# Designing a minibinder for the pac-1 PH domain

The target was the PH domain of the GTPase-activating protein pac-1 from Caenorhabditis elegans.

Target sequence: RFALPGTILQRDGVARQTWVKHQEIALGKSGKRNNWEDRWAVLCRRSLYLCVESPAYTTEKTIELGSHTRVDVCNAIVDIAYDWLSSSFSKQRHVVRIVTQNRSEHLIELNTESEMLSWISVLQSSSE

Starting binder sequence: NYEDALRAFLKIIRKIIAEYKKAKGKKGDDDDDEEFKRFIRNIGRYYNRYFHRQHRRQLRRRRQ

Predicted structure:
Amino acid sequence: RFALPGTILQRDGVARQTWVKHQEIALGKSGKRNNWEDRWAVLCRRSLYLCVESPAYTTEKTIELGSHTRVDVCNAIVDIAYDWLSSSFSKQRHVVRIVTQNRSEHLIELNTESEMLSWISVLQSSSE
Amino acid sequence: NYEDALRAFLKIIRKIIAEYKKAKGKKGDDDDDEEFKRFIRNIGRYYNRYFHRQHRRQLRRRRQ
């Protein structure tokens, strides 16, 4: 979903940010190999922002977002997407599943196991 | 340590997947076994429910 320009985040609320691959899927589904899109993920307070481009600077204390989707992670269920471990022989995949309180479901893929586990930790913390 | 517990559990799941694939043998598209994927998802959700609660308690105590 396209958000209005000028969304500004305070840097001191940002727990983590990096490029991920993302897809939004129907509740309880596994997703598809061809549906991944690159997004700059910013976890700030209790929201995960999935940006089309990395954000522009406005000040040293703020981050201004361009086009993005916001995922409310309050009370979300955050888990390793274990069903993606069985989907390929040639590559270990590091996929996180996020099920939101309003019943949307998101997958994000990280490049390494360490990044996946770090992201799960901060997402679970933010979901409380 | 919560991250270490997740790494240990991940090794267990990978072993289960490897044993399943060995027992099933090679088939055309492995991607289509939705029953096995659901089984793996359910094990993961059960584990996550238990250990996520332990992690949340730990974080709350740190913030106090």

Every structure and binding outcome here came from computation, not from experimental measurement.

Step 1. D33R+H52Y changed the binder's second helix, where D33 had no lasting target contact and H52 rested against target Q124. The pair ranked higher and became the parent sequence. Y52 still met Q124, and also packed against and hydrogen-bonded to target E128, while binder R33 found no partner. Tyrosine's longer reach may have helped, though this step alone could not separate the substitutions.

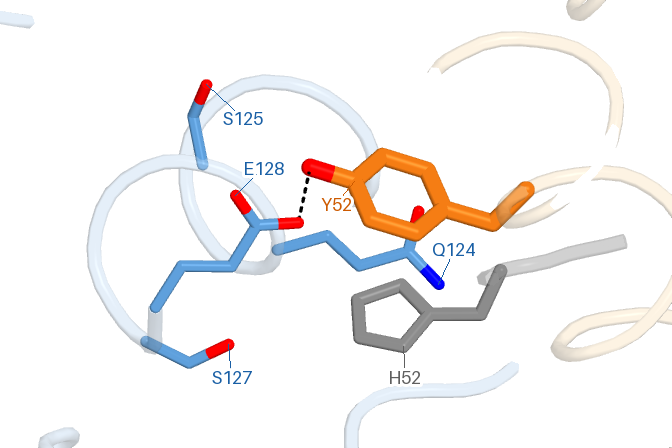
H52Y beside target Q124 and E128, with the old side chain gray, the new one orange and target residues blue. The close-ups each come from a single predicted structure, whose polar contacts are dashed; the discussion ignores those that don't recur across predictions.

Step 2. Next came L10V+I13S+K37H. On the first helix, L10 nestled among target I80, Y82, L85 and E113, and I13 touched Y82 and L85; on the second, K37 lay against target D83. Predicted affinity decreased sharply, and the parent sequence stayed. No reliable bound arrangement emerged. Smaller side chains at 10 and 13 may have left the hydrophobic patch poorly covered.

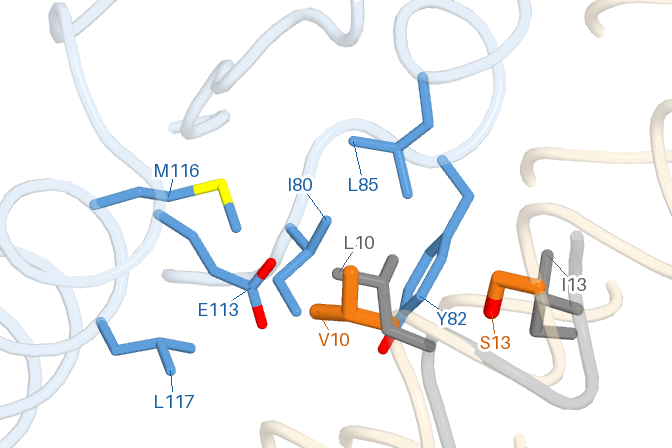
L10V+I13S near target I80, Y82, L85 and E113.

Step 3. L10Y+G44S enlarged that same leucine and a second-helix glycine that only grazed target Y82. The variant ranked far lower and was dropped. It could not be placed on the target with confidence. Crowding around Y82 is a plausible cause, and either substitution could have produced it.

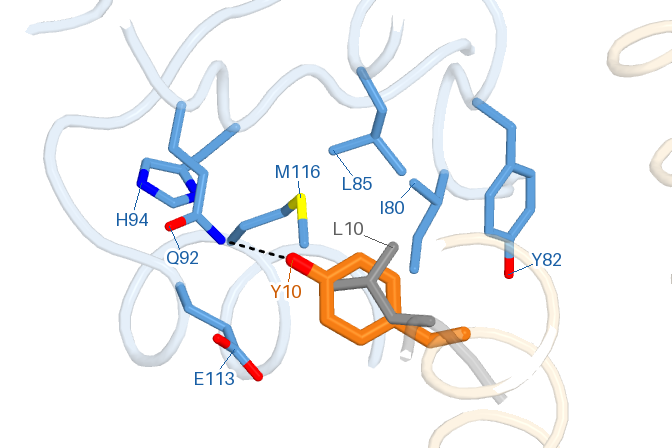
L10Y among target I80, Y82, L85, Q92 and E113.

Step 4. K37N+I40N+R56T altered second-helix residues that touched target D83, leaned on target Y82 and formed a salt bridge with target E128, respectively. The set was predicted to impair binding severely and was discarded. No dependable complex was found. Losing hydrophobic contact at 40, positive charge near acidic residues, or both could account for that.

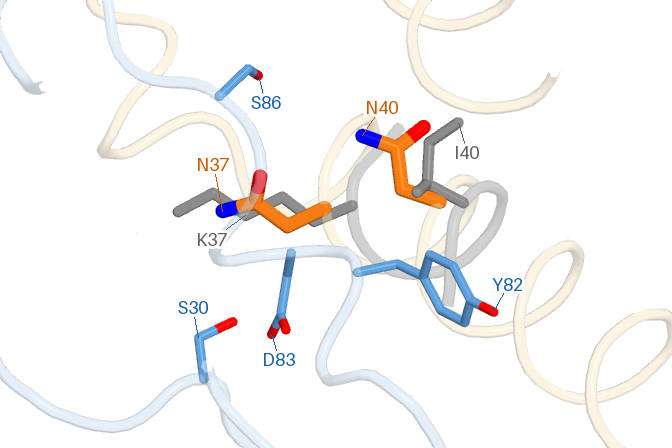
K37N+I40N alongside target Y82 and D83.

Step 5. Y52H restored the original histidine in place of the tyrosine contacting target Q124 and E128. This was predicted to diminish binding, so Y52 remained. H52 only brushed E128, and elsewhere binder L10 lost target Y82 and binder R45 lost its salt bridge to target D79. With R33 unchanged, the comparison isolated a benefit from tyrosine, probably owed to its larger ring and hydrogen-bonding hydroxyl.

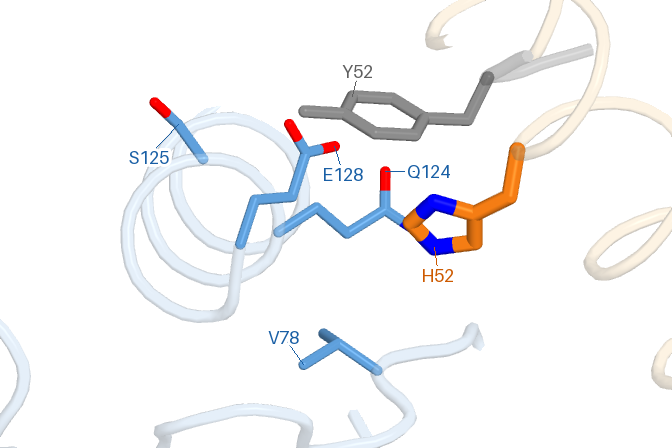
Y52H next to target Q124 and E128.

Step 6. In E3P+R14E+N48D, the outgoing E3 had touched target L117, and R14 had engaged target Q92 and E113. N48, on the second helix, had contacted target D79 and hydrogen-bonded to Y82 and the I80 backbone. The design ranked far below the parent sequence and was set aside, with no trustworthy model of its complex. The new acids may have been repelled by E113 and D79, and proline may have disturbed the start of the first helix.

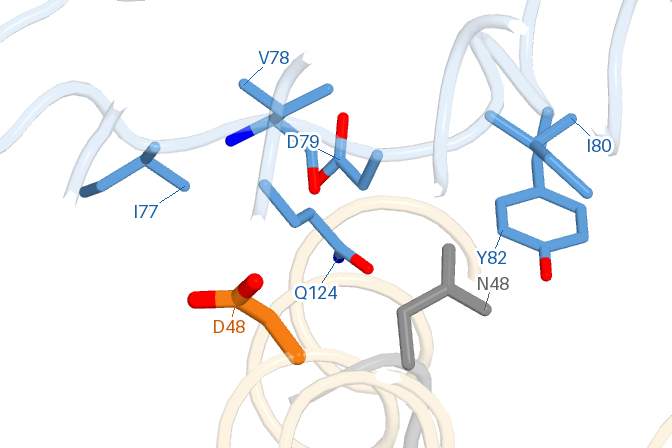
N48D, overlaid on the parent sequence's pose, near target D79, I80 and Y82.

Step 7. R7N+R41S+G44Y involved both helices. R7 formed a salt bridge with target E113 and lay against L117, R41 paired with target D83, and G44 skimmed target Y82. The combination was expected to reduce affinity greatly and was not kept. Its position on the target was uncertain. Neutral replacements cannot form those salt bridges, and a tyrosine may not have fitted where glycine sat.

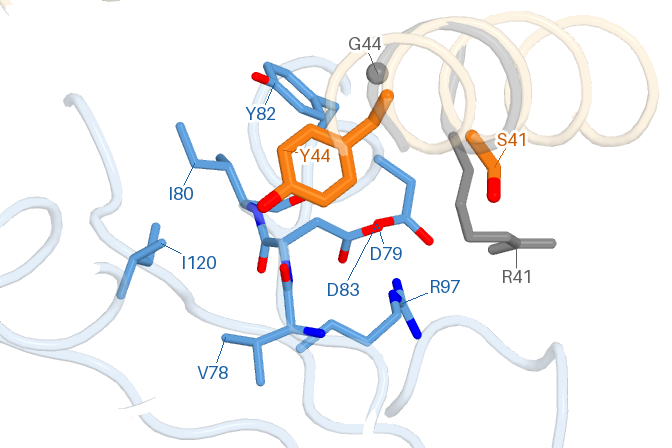
R41S+G44Y, superimposed on the parent sequence's pose, near target Y82, D83 and R97.

Step 8. N48Q lengthened the amide side chain that sat against target D79 and Y82 and hydrogen-bonded to Y82 and the I80 backbone. Predicted affinity increased, and Q48 joined the parent sequence. Glutamine retained the hydrogen bonds and the D79 contact but no longer packed against Y82. The contacts alone did not explain the gain; perhaps the extra methylene allowed more relaxed bonding geometry.

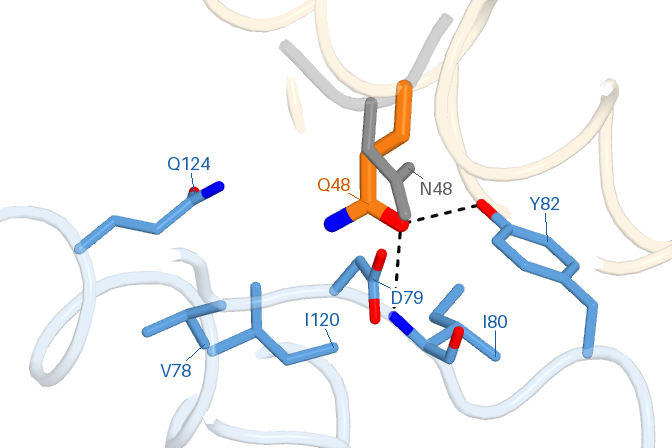
N48Q beside target D79, I80 and Y82.

Step 9. L10E+R14V+Q48M replaced the leucine in the hydrophobic patch, the arginine paired with target E113, and the glutamine bonded to target I80 and Y82. A steep decrease in predicted affinity ruled the variant out. No convincing binding mode appeared. Glutamate would put charge among nonpolar groups and near E113, while valine and methionine lack the old polar groups, so any of these could have contributed.

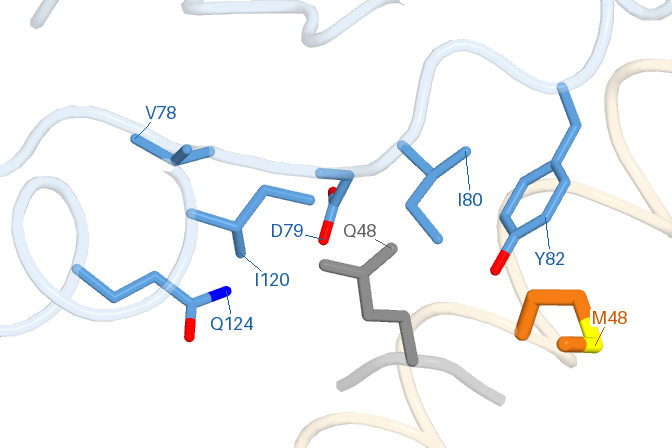
Q48M facing target D79, I80 and Y82.

Step 10. R56K exchanged one positive residue for another late in the second helix, where R56 formed a salt bridge with target E128. The ranking hardly moved, and the parent sequence kept arginine. Lysine reproduced the packing and the salt bridge, suggesting that either positive group could serve here.

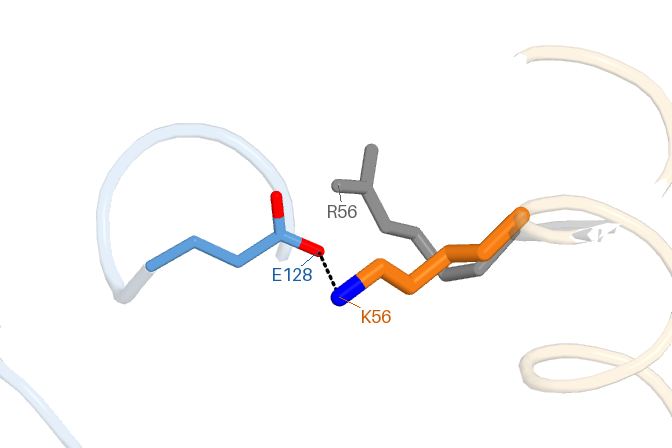
R56K with target E128.

Step 11. D32E extended an acidic residue early in the second helix that had no persistent target contact. Predicted affinity was about the same, and D32 stayed. Glutamate found no partner either, which probably explains the indifference. The hydrogen bond between binder R7 and target S114 disappeared at no evident cost.

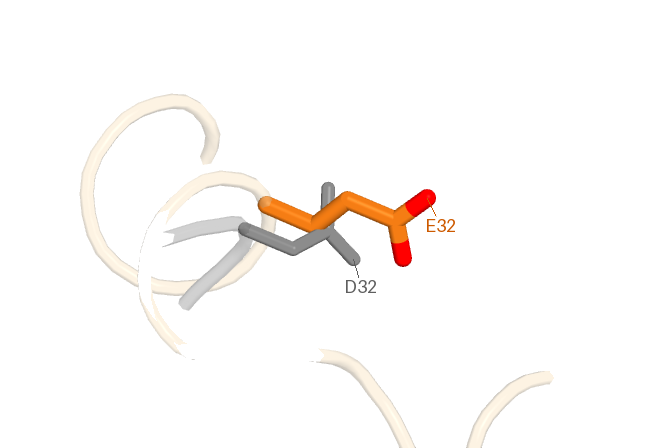
D32E, with no target residue near enough to draw.

Step 12. R7M+R14K+R45E replaced three arginines: R7 and R14 formed salt bridges with target E113, and R45 with target D79. Together they were predicted to impair binding and were not adopted. M7 kept only target L117, K14 preserved its bridge and touched target Q92, and E45 made just glancing contact with D79 and Y82. The lost charge pairing at 7 and 45 seems the likeliest cause, though neither was tested alone.

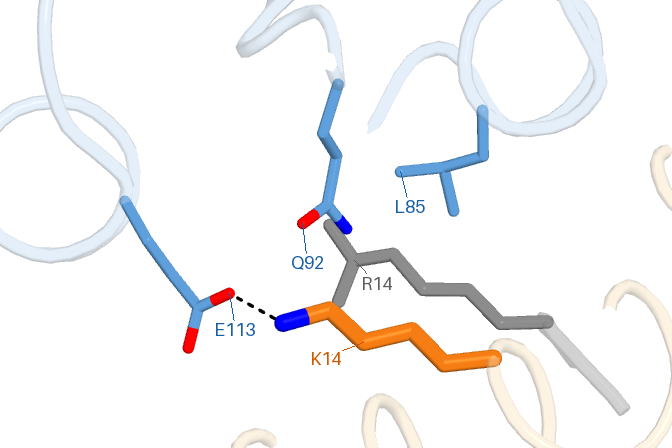
R14K near target L85, Q92 and E113.

Step 13. R33E reversed the charge of a second-helix residue with no stable partner on the target. It ranked about level with the parent sequence, which retained R33. E33 also stayed out of the interface. Tolerance of either charge suggests that D33R had been a passenger in step 1.

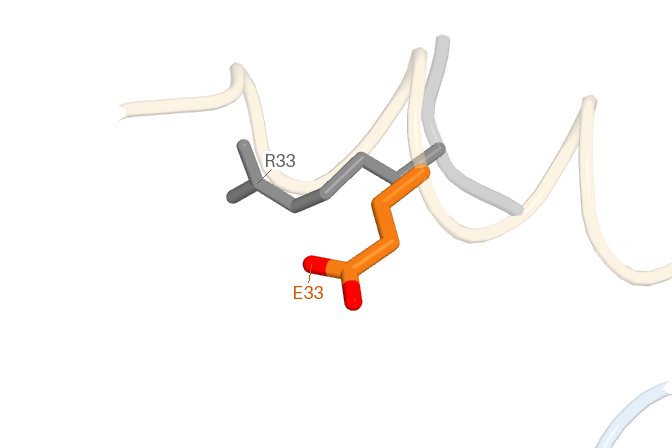
R33E, with no target residue within drawing range.

Step 14. A5Q+K21D+Y47E changed A5 and Y47, neither in regular contact with the target, and K21, which touched target S86 and hydrogen-bonded to its backbone from late in the first helix. The trio was predicted to boost binding and became the parent sequence. D21 hydrogen-bonded to target S87, binder I17 shifted from S86 to S87, and binder R41 gained packing against target D83. Q5 and E47 made no steady contacts. A better fit to the serine-rich loop may have helped, but indirect effects from 5 and 47 remained possible.

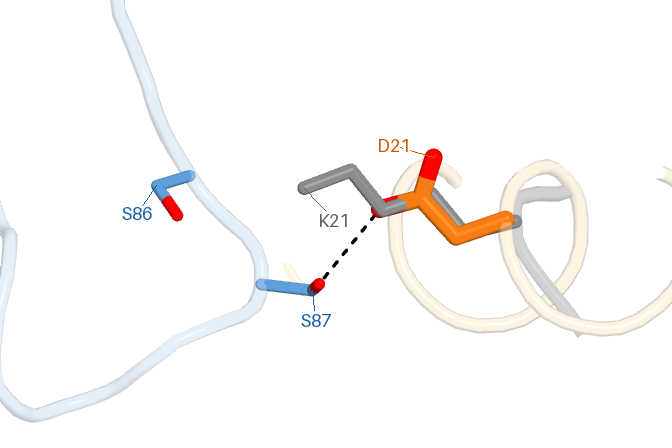
K21D beside target S86 and S87.

Step 15. K37R+I40L made conservative swaps where K37 met target D83 and I40 met target Y82. The pair was expected to reduce affinity substantially and was left behind. R37 hydrogen-bonded to target S30 instead of touching D83, and L40 scarcely reached Y82. Binder R41 lost S30, and binder I17 lost target S87. Side-chain shape apparently mattered even with charge and hydrophobicity preserved.

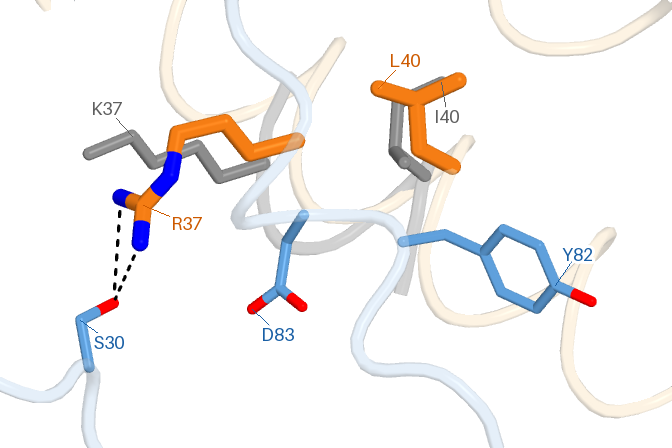
K37R+I40L around target S30, Y82 and D83.

Step 16. I13F+I17L+R45K changed I13, against target Y82 and L85; I17, against target L85 and S87; and R45, paired with target D79. The variant ranked much lower, leaving the parent sequence in place. With no credible bound structure, the cause was unclear. Phenylalanine may have been too bulky, leucine differently branched, or lysine too short.

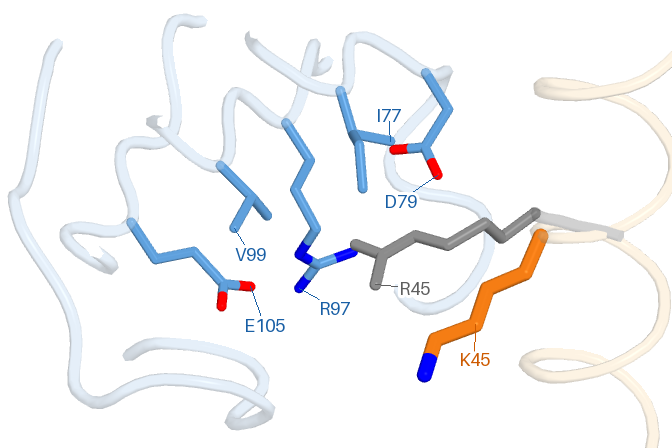
R45K, laid onto the parent sequence's pose, near target D79 and R97.

The best design came from step 14. It carried A5Q+K21D+D33R+Y47E+N48Q+H52Y and ranked far higher than the start, with a confidently predicted interface.

Final binder sequence: NYEDQLRAFLKIIRKIIAEYDKAKGKKGDDDDREEFKRFIRNIGRYEQRYFYRQHRRQLRRRRQ

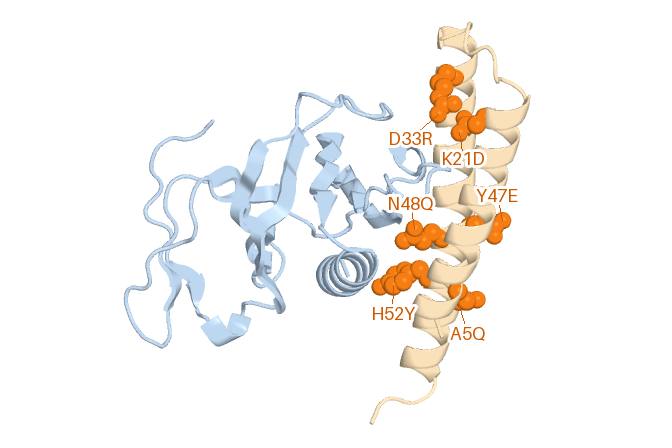
The final complex, with the target pale blue, the binder pale orange and side chains that differ from the start as orange spheres.

The predictions favored a binder that covered the target's I80, Y82 and L85 patch with closely fitting hydrophobic side chains: F9, L10, I13, I17 and I40. Around them, positive binder residues met target acids: R7 and R14 at E113, K37 and R41 at D83, R45 at D79, and arginine or lysine at 56 against E128. The clearest individual preferences were glutamine over asparagine at 48, bonding to target I80 and Y82, and tyrosine over histidine at 52, spanning target Q124 and E128. Aspartate at 21 was favored only as part of a group, while binder positions 32 and 33 tolerated the changes tried.

The predictions disfavored variants that reshaped the hydrophobic residues or made them polar, enlarged binder G44, removed salt bridges, or placed acids opposite target E113 and D79. Those cautions all came from combined substitutions, so they identify changes to be wary of without showing what each would cost alone.